The target was a bacterial tRNA(adenine(34)) deaminase, an enzyme that converts adenosine to inosine in the anticodon of tRNA; the stretch modelled here may be one domain of it: MTNDIYFMTLAIEEAKKAAQLGEVPIGAIITKDDEVIARAHNLRETLQQPTAHAEHIAIERAAKVLGSWRLEGCTLYVP

Against it stood a minibinder of 79 residues, the starting design: MKIKRSKYSPKEMKQAFKAIDLFKSGSVEEFIELLKQVDSPETIEMLAMRFLDVKNLSEEEREEVVEVAKELIKERENQ

The two are predicted to dock like this:
Amino acid sequence: MTNDIYFMTLAIEEAKKAAQLGEVPIGAIITKDDEVIARAHNLRETLQQPTAHAEHIAIERAAKVLGSWRLEGCTLYVP
Amino acid sequence: MKIKRSKYSPKEMKQAFKAIDLFKSGSVEEFIELLKQVDSPETIEMLAMRFLDVKNLSEEEREEVVEVAKELIKERENQ
């Protein structure tokens, strides 16, 4: 059930959430073994944190889920 | 970690945001009209696949969306 198009669509859905918050419309999805393990969208203005980019947040969330920062076998989708 | 980025034009991102709004409260007819305005066969496929996945459609409605999307993709690829 691998579908890069499907996962990219989910990342676009996250980007829309960022846009609705007045953020730059950036979203990110991280998968492992064809399963979504993290999703995020830009929150820099909302949280007033310069590191709250969609990609950075998604990576941190994936690392927490896996218990490892290495993210081996993961794929990051960014529109 | 693998990174997959897609390049969507501003027009295509706007169309994708509109389509996502239709996932929640739009009719099949509204979605089909949006698809007819999309130029890229890849984007048509992406939006249709997601609509079919998230929208609670009758079998008849599902067949209509699939048929329209296939015809549009074929038309775009012949141009």

The site on the target had two parts. One was an edge strand, C74 to V78, running into P79 at the chain's end. The other was a helical face that included D4, I5, M8, T9, I12, E13, K16 and A19, with E55 and I59 on another helical stretch nearby. So there was an exposed strand edge, a greasy patch around I5, M8 and I12, and charges of both signs around it.

The starting binder met the strand with a strand of its own, residues 2 to 5, whose backbone hydrogen-bonded to the target's. Its first and third helices lay over the helical face. Every structure and every outcome I describe was computed from a modelled interface; nothing here was measured.

The first design carried a single edit, Y8F. Y8 sat in the loop after the binder's strand, with its ring against the target's M8, I12 and P79. Computed binding stayed about level, so the starting design remained the best so far. F8 still rested against I12 and P79, though the model no longer showed it on M8. The two side chains differ only by a hydroxyl, so that group probably contributed little.

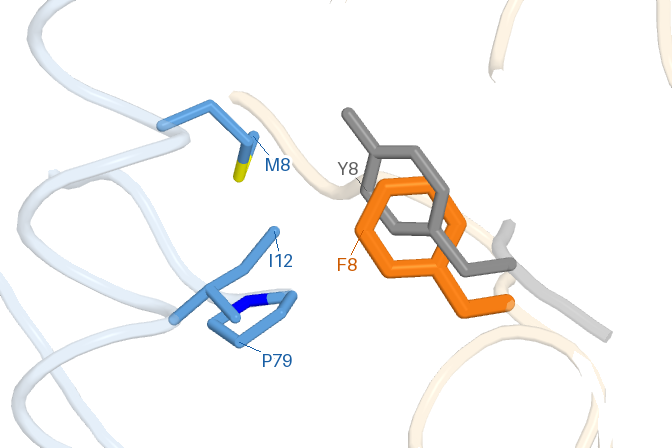
Y8F in the binder's loop, with the old side chain in gray, the new one in orange and the target's M8, I12 and P79 in blue. In every panel, a dashed line is a polar contact in that particular model; only those that persist from model to model count as bonds in the text.

The next design paired S6G with F23M. S6, in the same loop, touched the target's M8, and its backbone hydrogen-bonded to V78. F23, toward the end of the binder's first helix, only grazed E13. The pair came out ahead in the prediction and became the best design so far. G6 kept the backbone bond to V78 but gave up M8, and M23 had no lasting contact at all. The contacts don't account for the gain, and the two edits can't be separated.

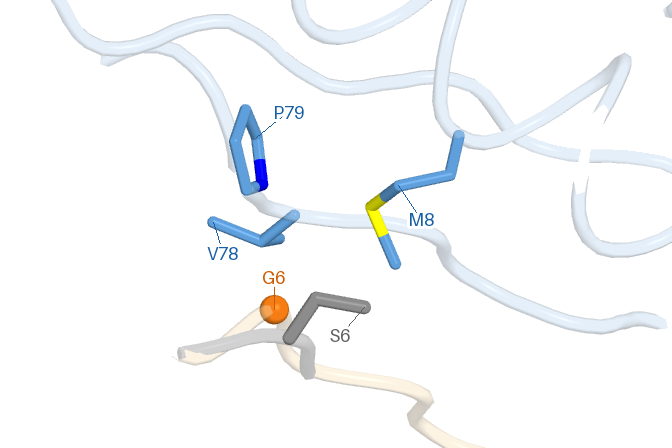
S6G in the binder's loop, near the target's M8, V78 and P79.

Then came K2N, on the binder's strand. K2 made backbone hydrogen bonds to C74 and L76 of the target, while its side chain lay along T75. The change left predicted binding about where it was, and K2 stayed. N2 kept every one of those contacts. The backbone bonds don't depend on the side chain, which may be why the swap mattered so little.

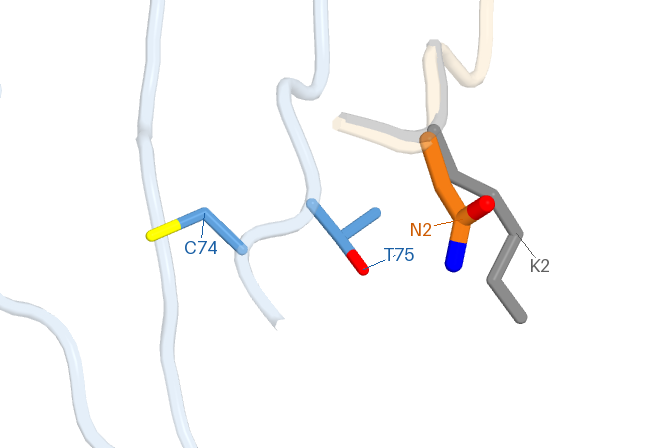
K2N on the binder's strand, beside the target's C74 and T75.

The following design had two edits on the first helix, K14Q and A16L. K14 had no lasting contact with the target, and A16 just brushed I12. Together they were predicted to strengthen binding, and both were carried forward. Q14 still touched nothing steadily, but L16 now sat firmly against I12. Meanwhile Y8 lost M8 and I12, and I20 lost K16. The likeliest reason for the gain is the larger nonpolar side chain meeting a nonpolar isoleucine, though K14Q came along with it and can't be ruled out.

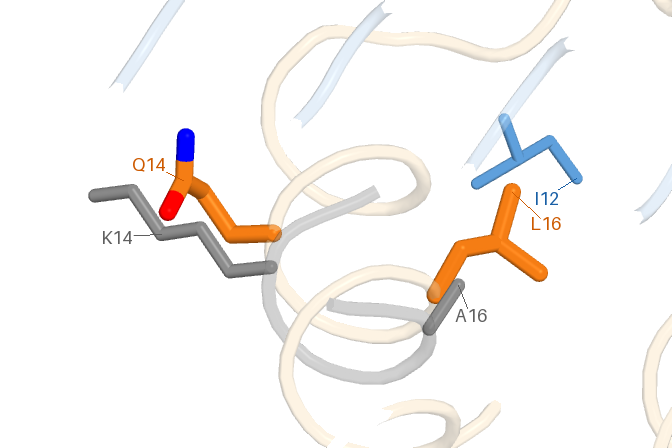
K14Q and A16L on the binder's first helix, with the target's I12.

Next was R50W, alone, on the binder's third helix. In the starting model R50 had formed a salt bridge with E13, but in the best design so far it was shown only against the target's Y6. Computed binding went up by a large margin, and W50 was kept. The tryptophan lay across T9, I12 and E13, and contacts returned elsewhere: Y8 to M8 and I12, I20 to K16. A broad aromatic side chain probably covered this mixed patch better than arginine did. As the only edit, it can take the credit within the prediction.

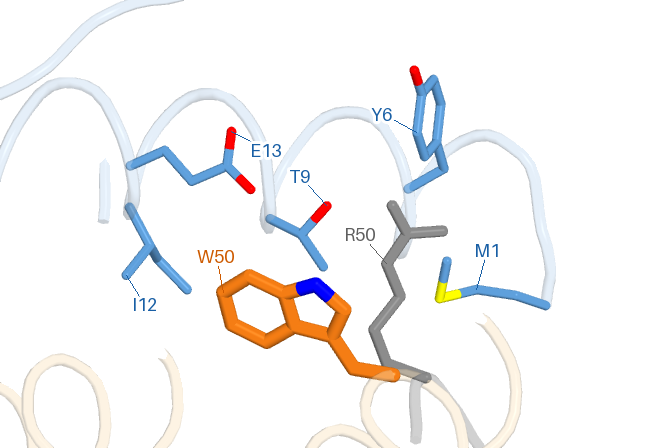
R50W on the binder's third helix, near the target's M1, Y6, T9, I12 and E13.

Attention moved to the first helix with F17T. F17 was one of the binder's most connected residues, its ring set among the target's I12, A15, K16, A19 and P25. This design was a far poorer predicted binder, and F17 stayed. The model could not place the variant dependably, so there were no new contacts to read. Threonine is smaller and more polar than phenylalanine, and it probably left much of that nonpolar surface uncovered.

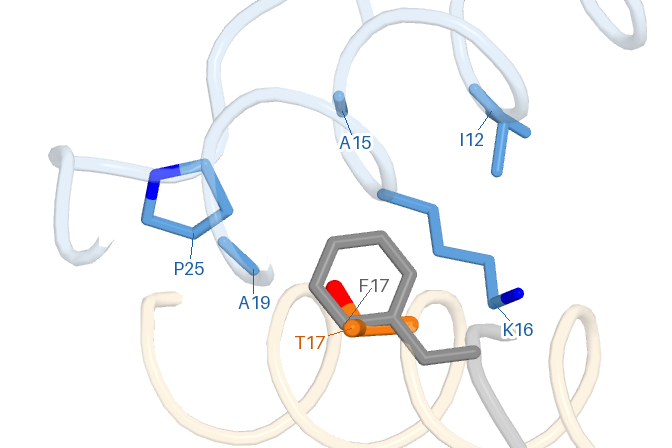
F17T on the binder's first helix, with the target's I12, A15, K16, A19 and P25.

The same position changed again in the next design, F17V, this time together with D53G. F17 had the contacts just described, and D53, on the third helix, touched the target's M1. Predicted binding fell a long way, and neither edit was kept. Again the complex had no dependable placement. Valine is nonpolar, so if F17V was at fault, lost size is a plausible reason; the loss of D53 may also have played a part.

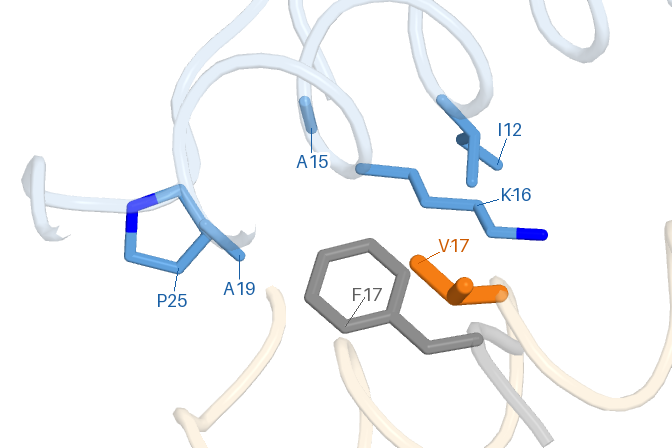
F17V on the binder's first helix, with the target's I12, A15, K16, A19 and P25.

Another pair followed, R5W and W50N. R5, on the binder's strand, formed a salt bridge with the target's E55. W50 was the tryptophan lying over T9, I12 and E13. The design came out far behind in the prediction, and the best so far was unchanged. W5 lay against V78 in place of the salt bridge, N50 kept only a hydrogen bond to T9, and Y8 lost I12. A charge pair and a large aromatic surface went at once, and either loss could have hurt.

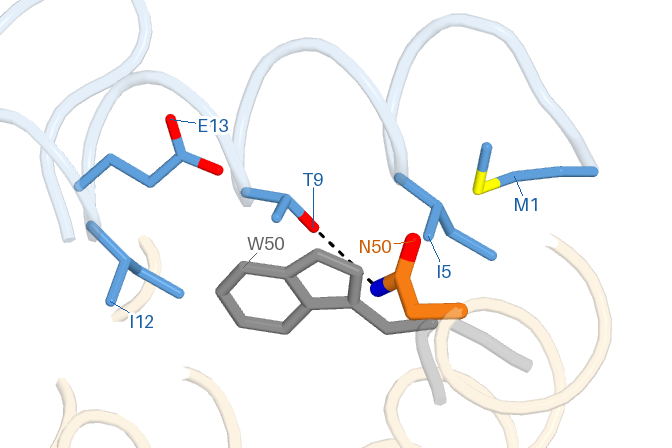
W50N on the binder's third helix, near the target's M1, I5, T9, I12 and E13.

D21N was next, on the first helix. D21 formed a salt bridge with the target's K16. The edit was predicted to weaken binding, and D21 was retained. N21 still reached K16, but through a hydrogen bond, while Y8 lost I12 and M46 lost I5. Asparagine is close to aspartate in size but carries no charge, so the missing attraction to a positive lysine is the natural suspect.

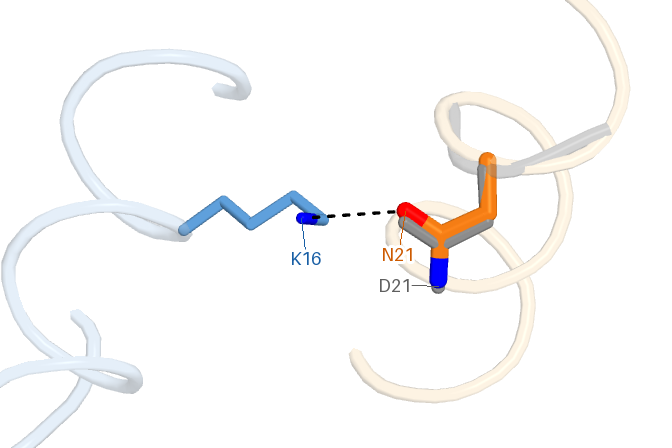
D21N on the binder's first helix, facing the target's K16.

The next design joined R5A to G6I. R5 held its salt bridge with E55, and G6 its backbone hydrogen bond to V78. This was a poorer predicted binder, and the best design so far stood. A5 only skimmed V78. I6 kept the backbone bond and added contact with M8, yet M1 lost L71, Y8 lost M8 and M13 lost P79. Losing the charge pair with E55 is a reasonable explanation, but the isoleucine may share the blame.

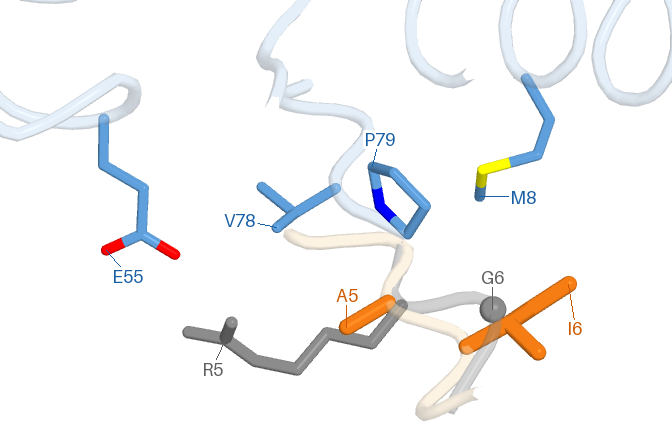
R5A and G6I at the end of the binder's strand, near the target's M8, E55, V78 and P79.

Two methionines changed in the design after that: M13Y and M46F. M13, on the first helix, touched the target's P79; M46, on the third, rested on I5 and I12. Computed binding went down, and both methionines stayed. On paper the new contacts looked richer. Y13 still met P79 and added a hydrogen bond to its backbone, and F46 reached I5, M8, T9 and I12. Only Y8's contact with M8 was lost. The contacts don't explain the drop.

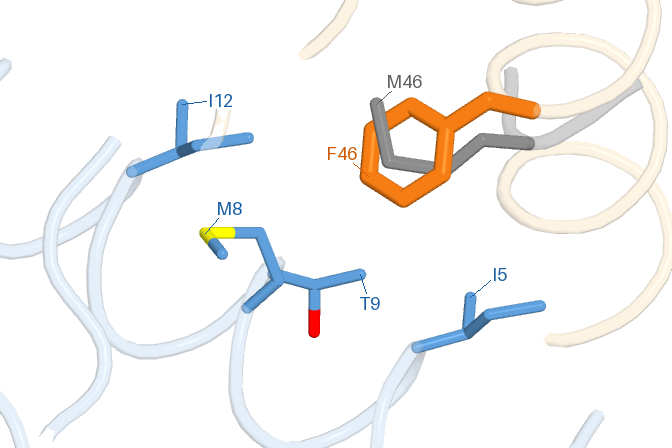
M46F on the binder's third helix, with the target's I5, M8, T9 and I12.

I3W and G6V came next. I3, on the binder's strand, sat against L76, and G6 again offered its backbone to V78. The pair was predicted to weaken binding severely, and neither was adopted. W3 kept L76 and added I59; V6 kept the backbone bond and added M8. Here too there was more contact and a worse result. Strain from the added bulk is possible, but the contact record doesn't show it.

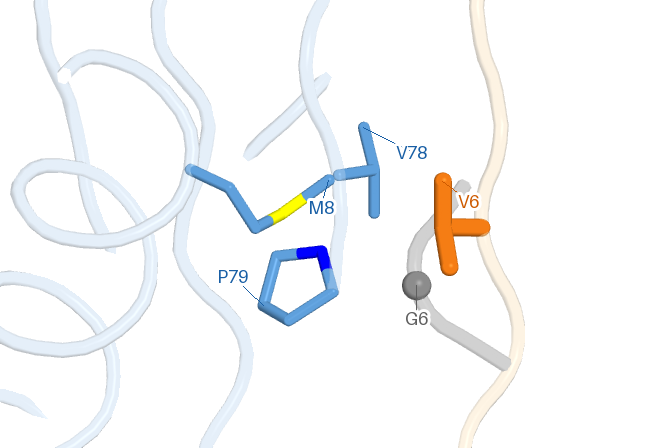
G6V in the binder's loop, near the target's M8, V78 and P79.

Position 21 returned with D21Y. D21 was still making its salt bridge with K16. The tyrosine design was a much poorer predicted binder, and the aspartate stayed. No reliable pose emerged, so there were no contacts to compare. Like asparagine, tyrosine lacks the negative charge, and it is also far bulkier than aspartate, which may be why the predicted loss was larger.

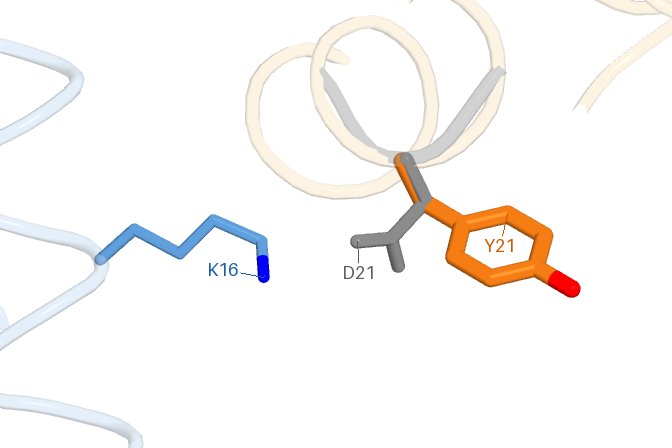
D21Y on the binder's first helix, laid onto the earlier design's pose beside the target's K16.

The following design combined I3R with M46D. I3 rested on L76, and M46 on I5 and I12. Computed binding dropped sharply, and the best design so far held its place. R3 kept L76 and gained a salt bridge with E55, while D46 had no lasting contact. W50 picked up I5 and M8, but Y8 lost M8 and I12, and I20 lost K16. A charged aspartate is a poor match for a nonpolar patch, so M46D is a likely contributor, though not a proven one.

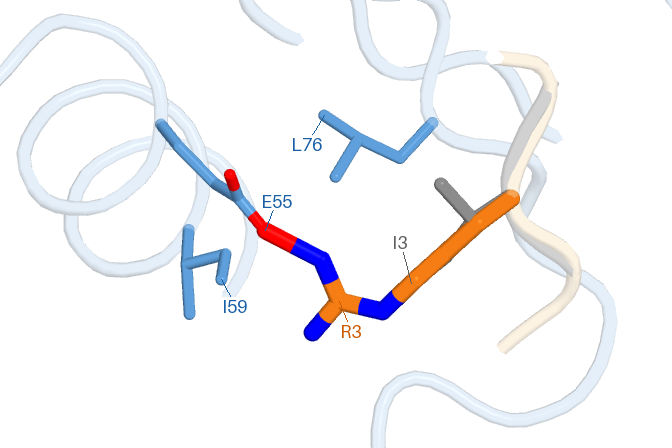
I3R on the binder's strand, near the target's E55, I59 and L76.

F17 came up once more, now as F17W. The phenylalanine still sat among I12, A15, K16, A19 and P25. The tryptophan design fell far behind in the prediction, and F17 was kept. W17 held A15, K16, A19 and P25 but lost I12, and I20 lost I12 as well. Both residues are aromatic, so the likely problem was size: the larger side chain may not have fitted where phenylalanine did.

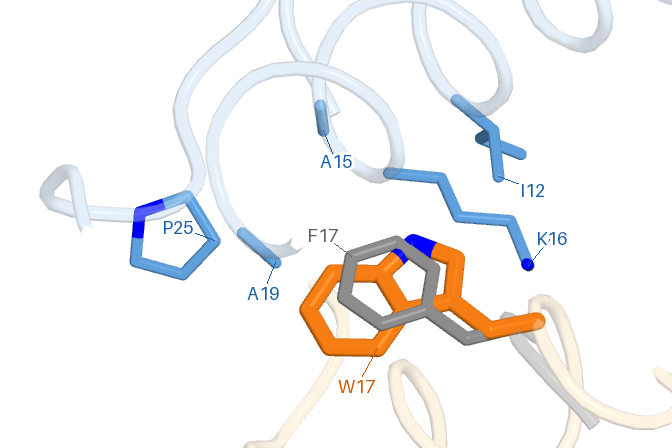
F17W on the binder's first helix, with the target's I12, A15, K16, A19 and P25.

At the start of the chain came M1L. M1 lay in a nonpolar pocket of contacts: I59, L71, C74, T75 and L76 of the target. The edit made no real difference to predicted binding, and M1 stayed. L1 touched the same five residues. Both side chains are nonpolar and of similar size, which probably explains the tie.

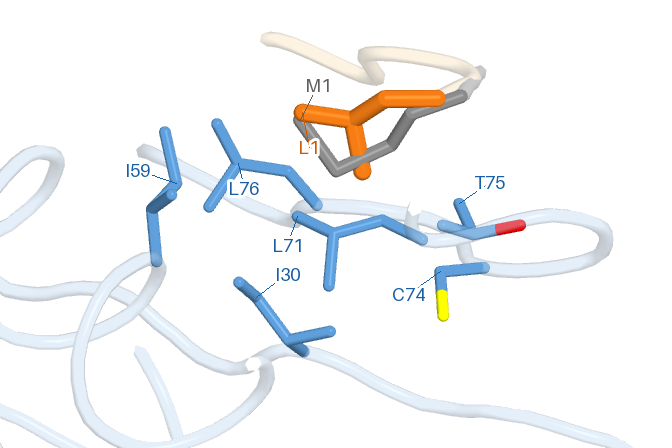
M1L at the start of the binder, with the target's I30, I59, L71, C74, T75 and L76.

Y8F then appeared again, this time on the improved background. Y8 was touching M8, I12 and P79. Once more the computed result was about even, and the tyrosine remained. F8 kept all three contacts, while M46 lost I5. The hydroxyl again seemed to matter little.

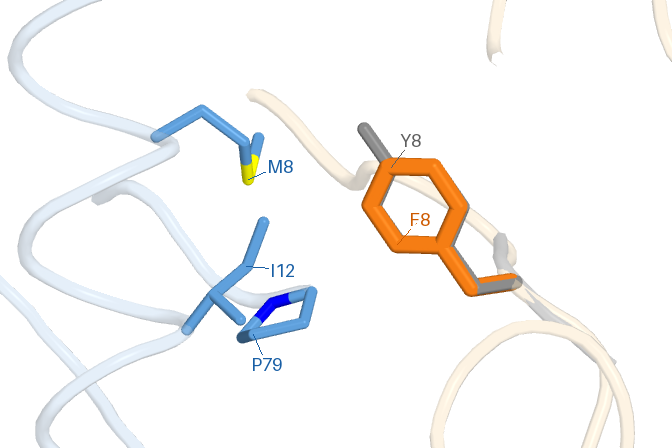
Y8F on the later background, with the target's M8, I12 and P79.

Another design changed the binder's strand at two places, K2V and K4T. K2 had its backbone bonds to C74 and L76 and its side chain on T75. K4 had backbone bonds to L76 and V78, side-chain contact with D4, T75 and Y77, and a salt bridge with D4. The pair was a poorer predicted binder and was set aside. V2 kept all of K2's contacts. T4 kept its backbone bonds and Y77 but lost D4 and T75. Threonine has no charge to offer D4, so K4T is the likelier cause, though the edits weren't separated.

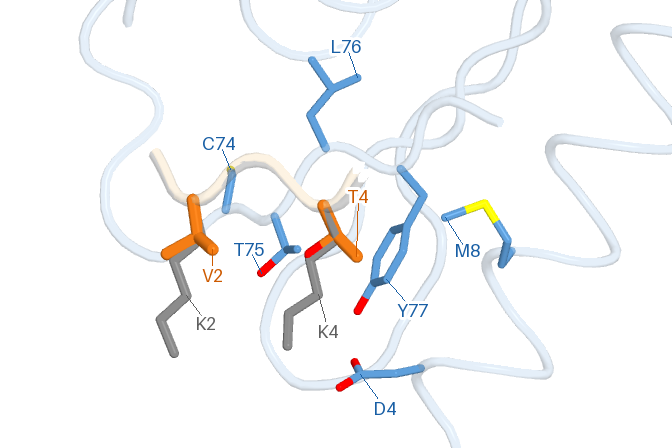
K2V and K4T on the binder's strand, near the target's D4, M8, C74, T75, L76 and Y77.

That left the design completed by R50W as the overall best. It differed from the start by S6G, K14Q, A16L, F23M and R50W, and was predicted to bind far better than the start: MKIKRGKYSPKEMQQLFKAIDLMKSGSVEEFIELLKQVDSPETIEMLAMWFLDVKNLSEEEREEVVEVAKELIKERENQ

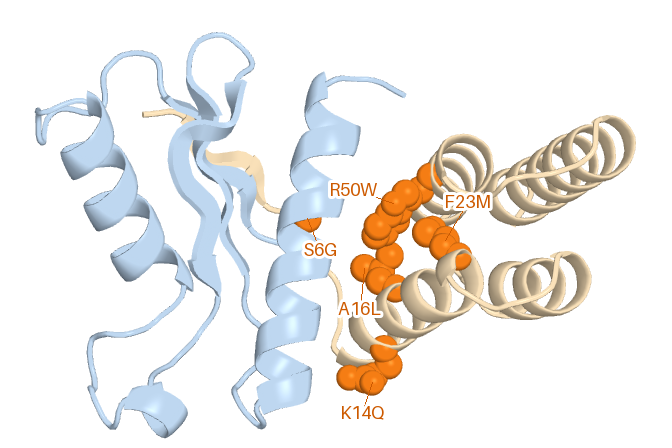
The whole final complex, with the target in pale blue, the binder in pale orange and the side chains that differ from the start as orange spheres.

So what do the predictions say this target wants? First, a strand paired with its edge at C74 to V78. Those bonds come from the binder's backbone, so the side chain at position 2 has some freedom: asparagine was as good as lysine. Position 4 favors a lysine for D4, and position 5 an arginine for E55, though both were tested only alongside other edits. Isoleucine at position 3 is worth keeping against L76; tryptophan and arginine there appeared only in losing pairs.

Second, the helical face wants nonpolar side chains of the right size. Position 17 is the most demanding: phenylalanine is favored, with threonine and tryptophan each far worse alone, and valine far worse beside a second edit. Position 50 favors tryptophan over arginine by a wide margin. Leucine at 16 looks helpful against I12, and methionine at 46 is the safer choice over phenylalanine or aspartate, both with the doubt that comes from paired edits.

Third, the charge at position 21 should be negative, to meet K16. Removing it cost predicted binding, and replacing it with a bulky tyrosine cost more.

Some places are forgiving. Position 1 accepts methionine or leucine, and position 8 tyrosine or phenylalanine. Position 6 seems to favor glycine, since isoleucine and valine came only in losing designs, but no edit there was tested alone.

What to avoid, then, is trading away a charge pair, shrinking or overfilling the spot held by F17, and assuming that more contacts mean tighter binding. Several designs here gained contacts and were still predicted to be worse.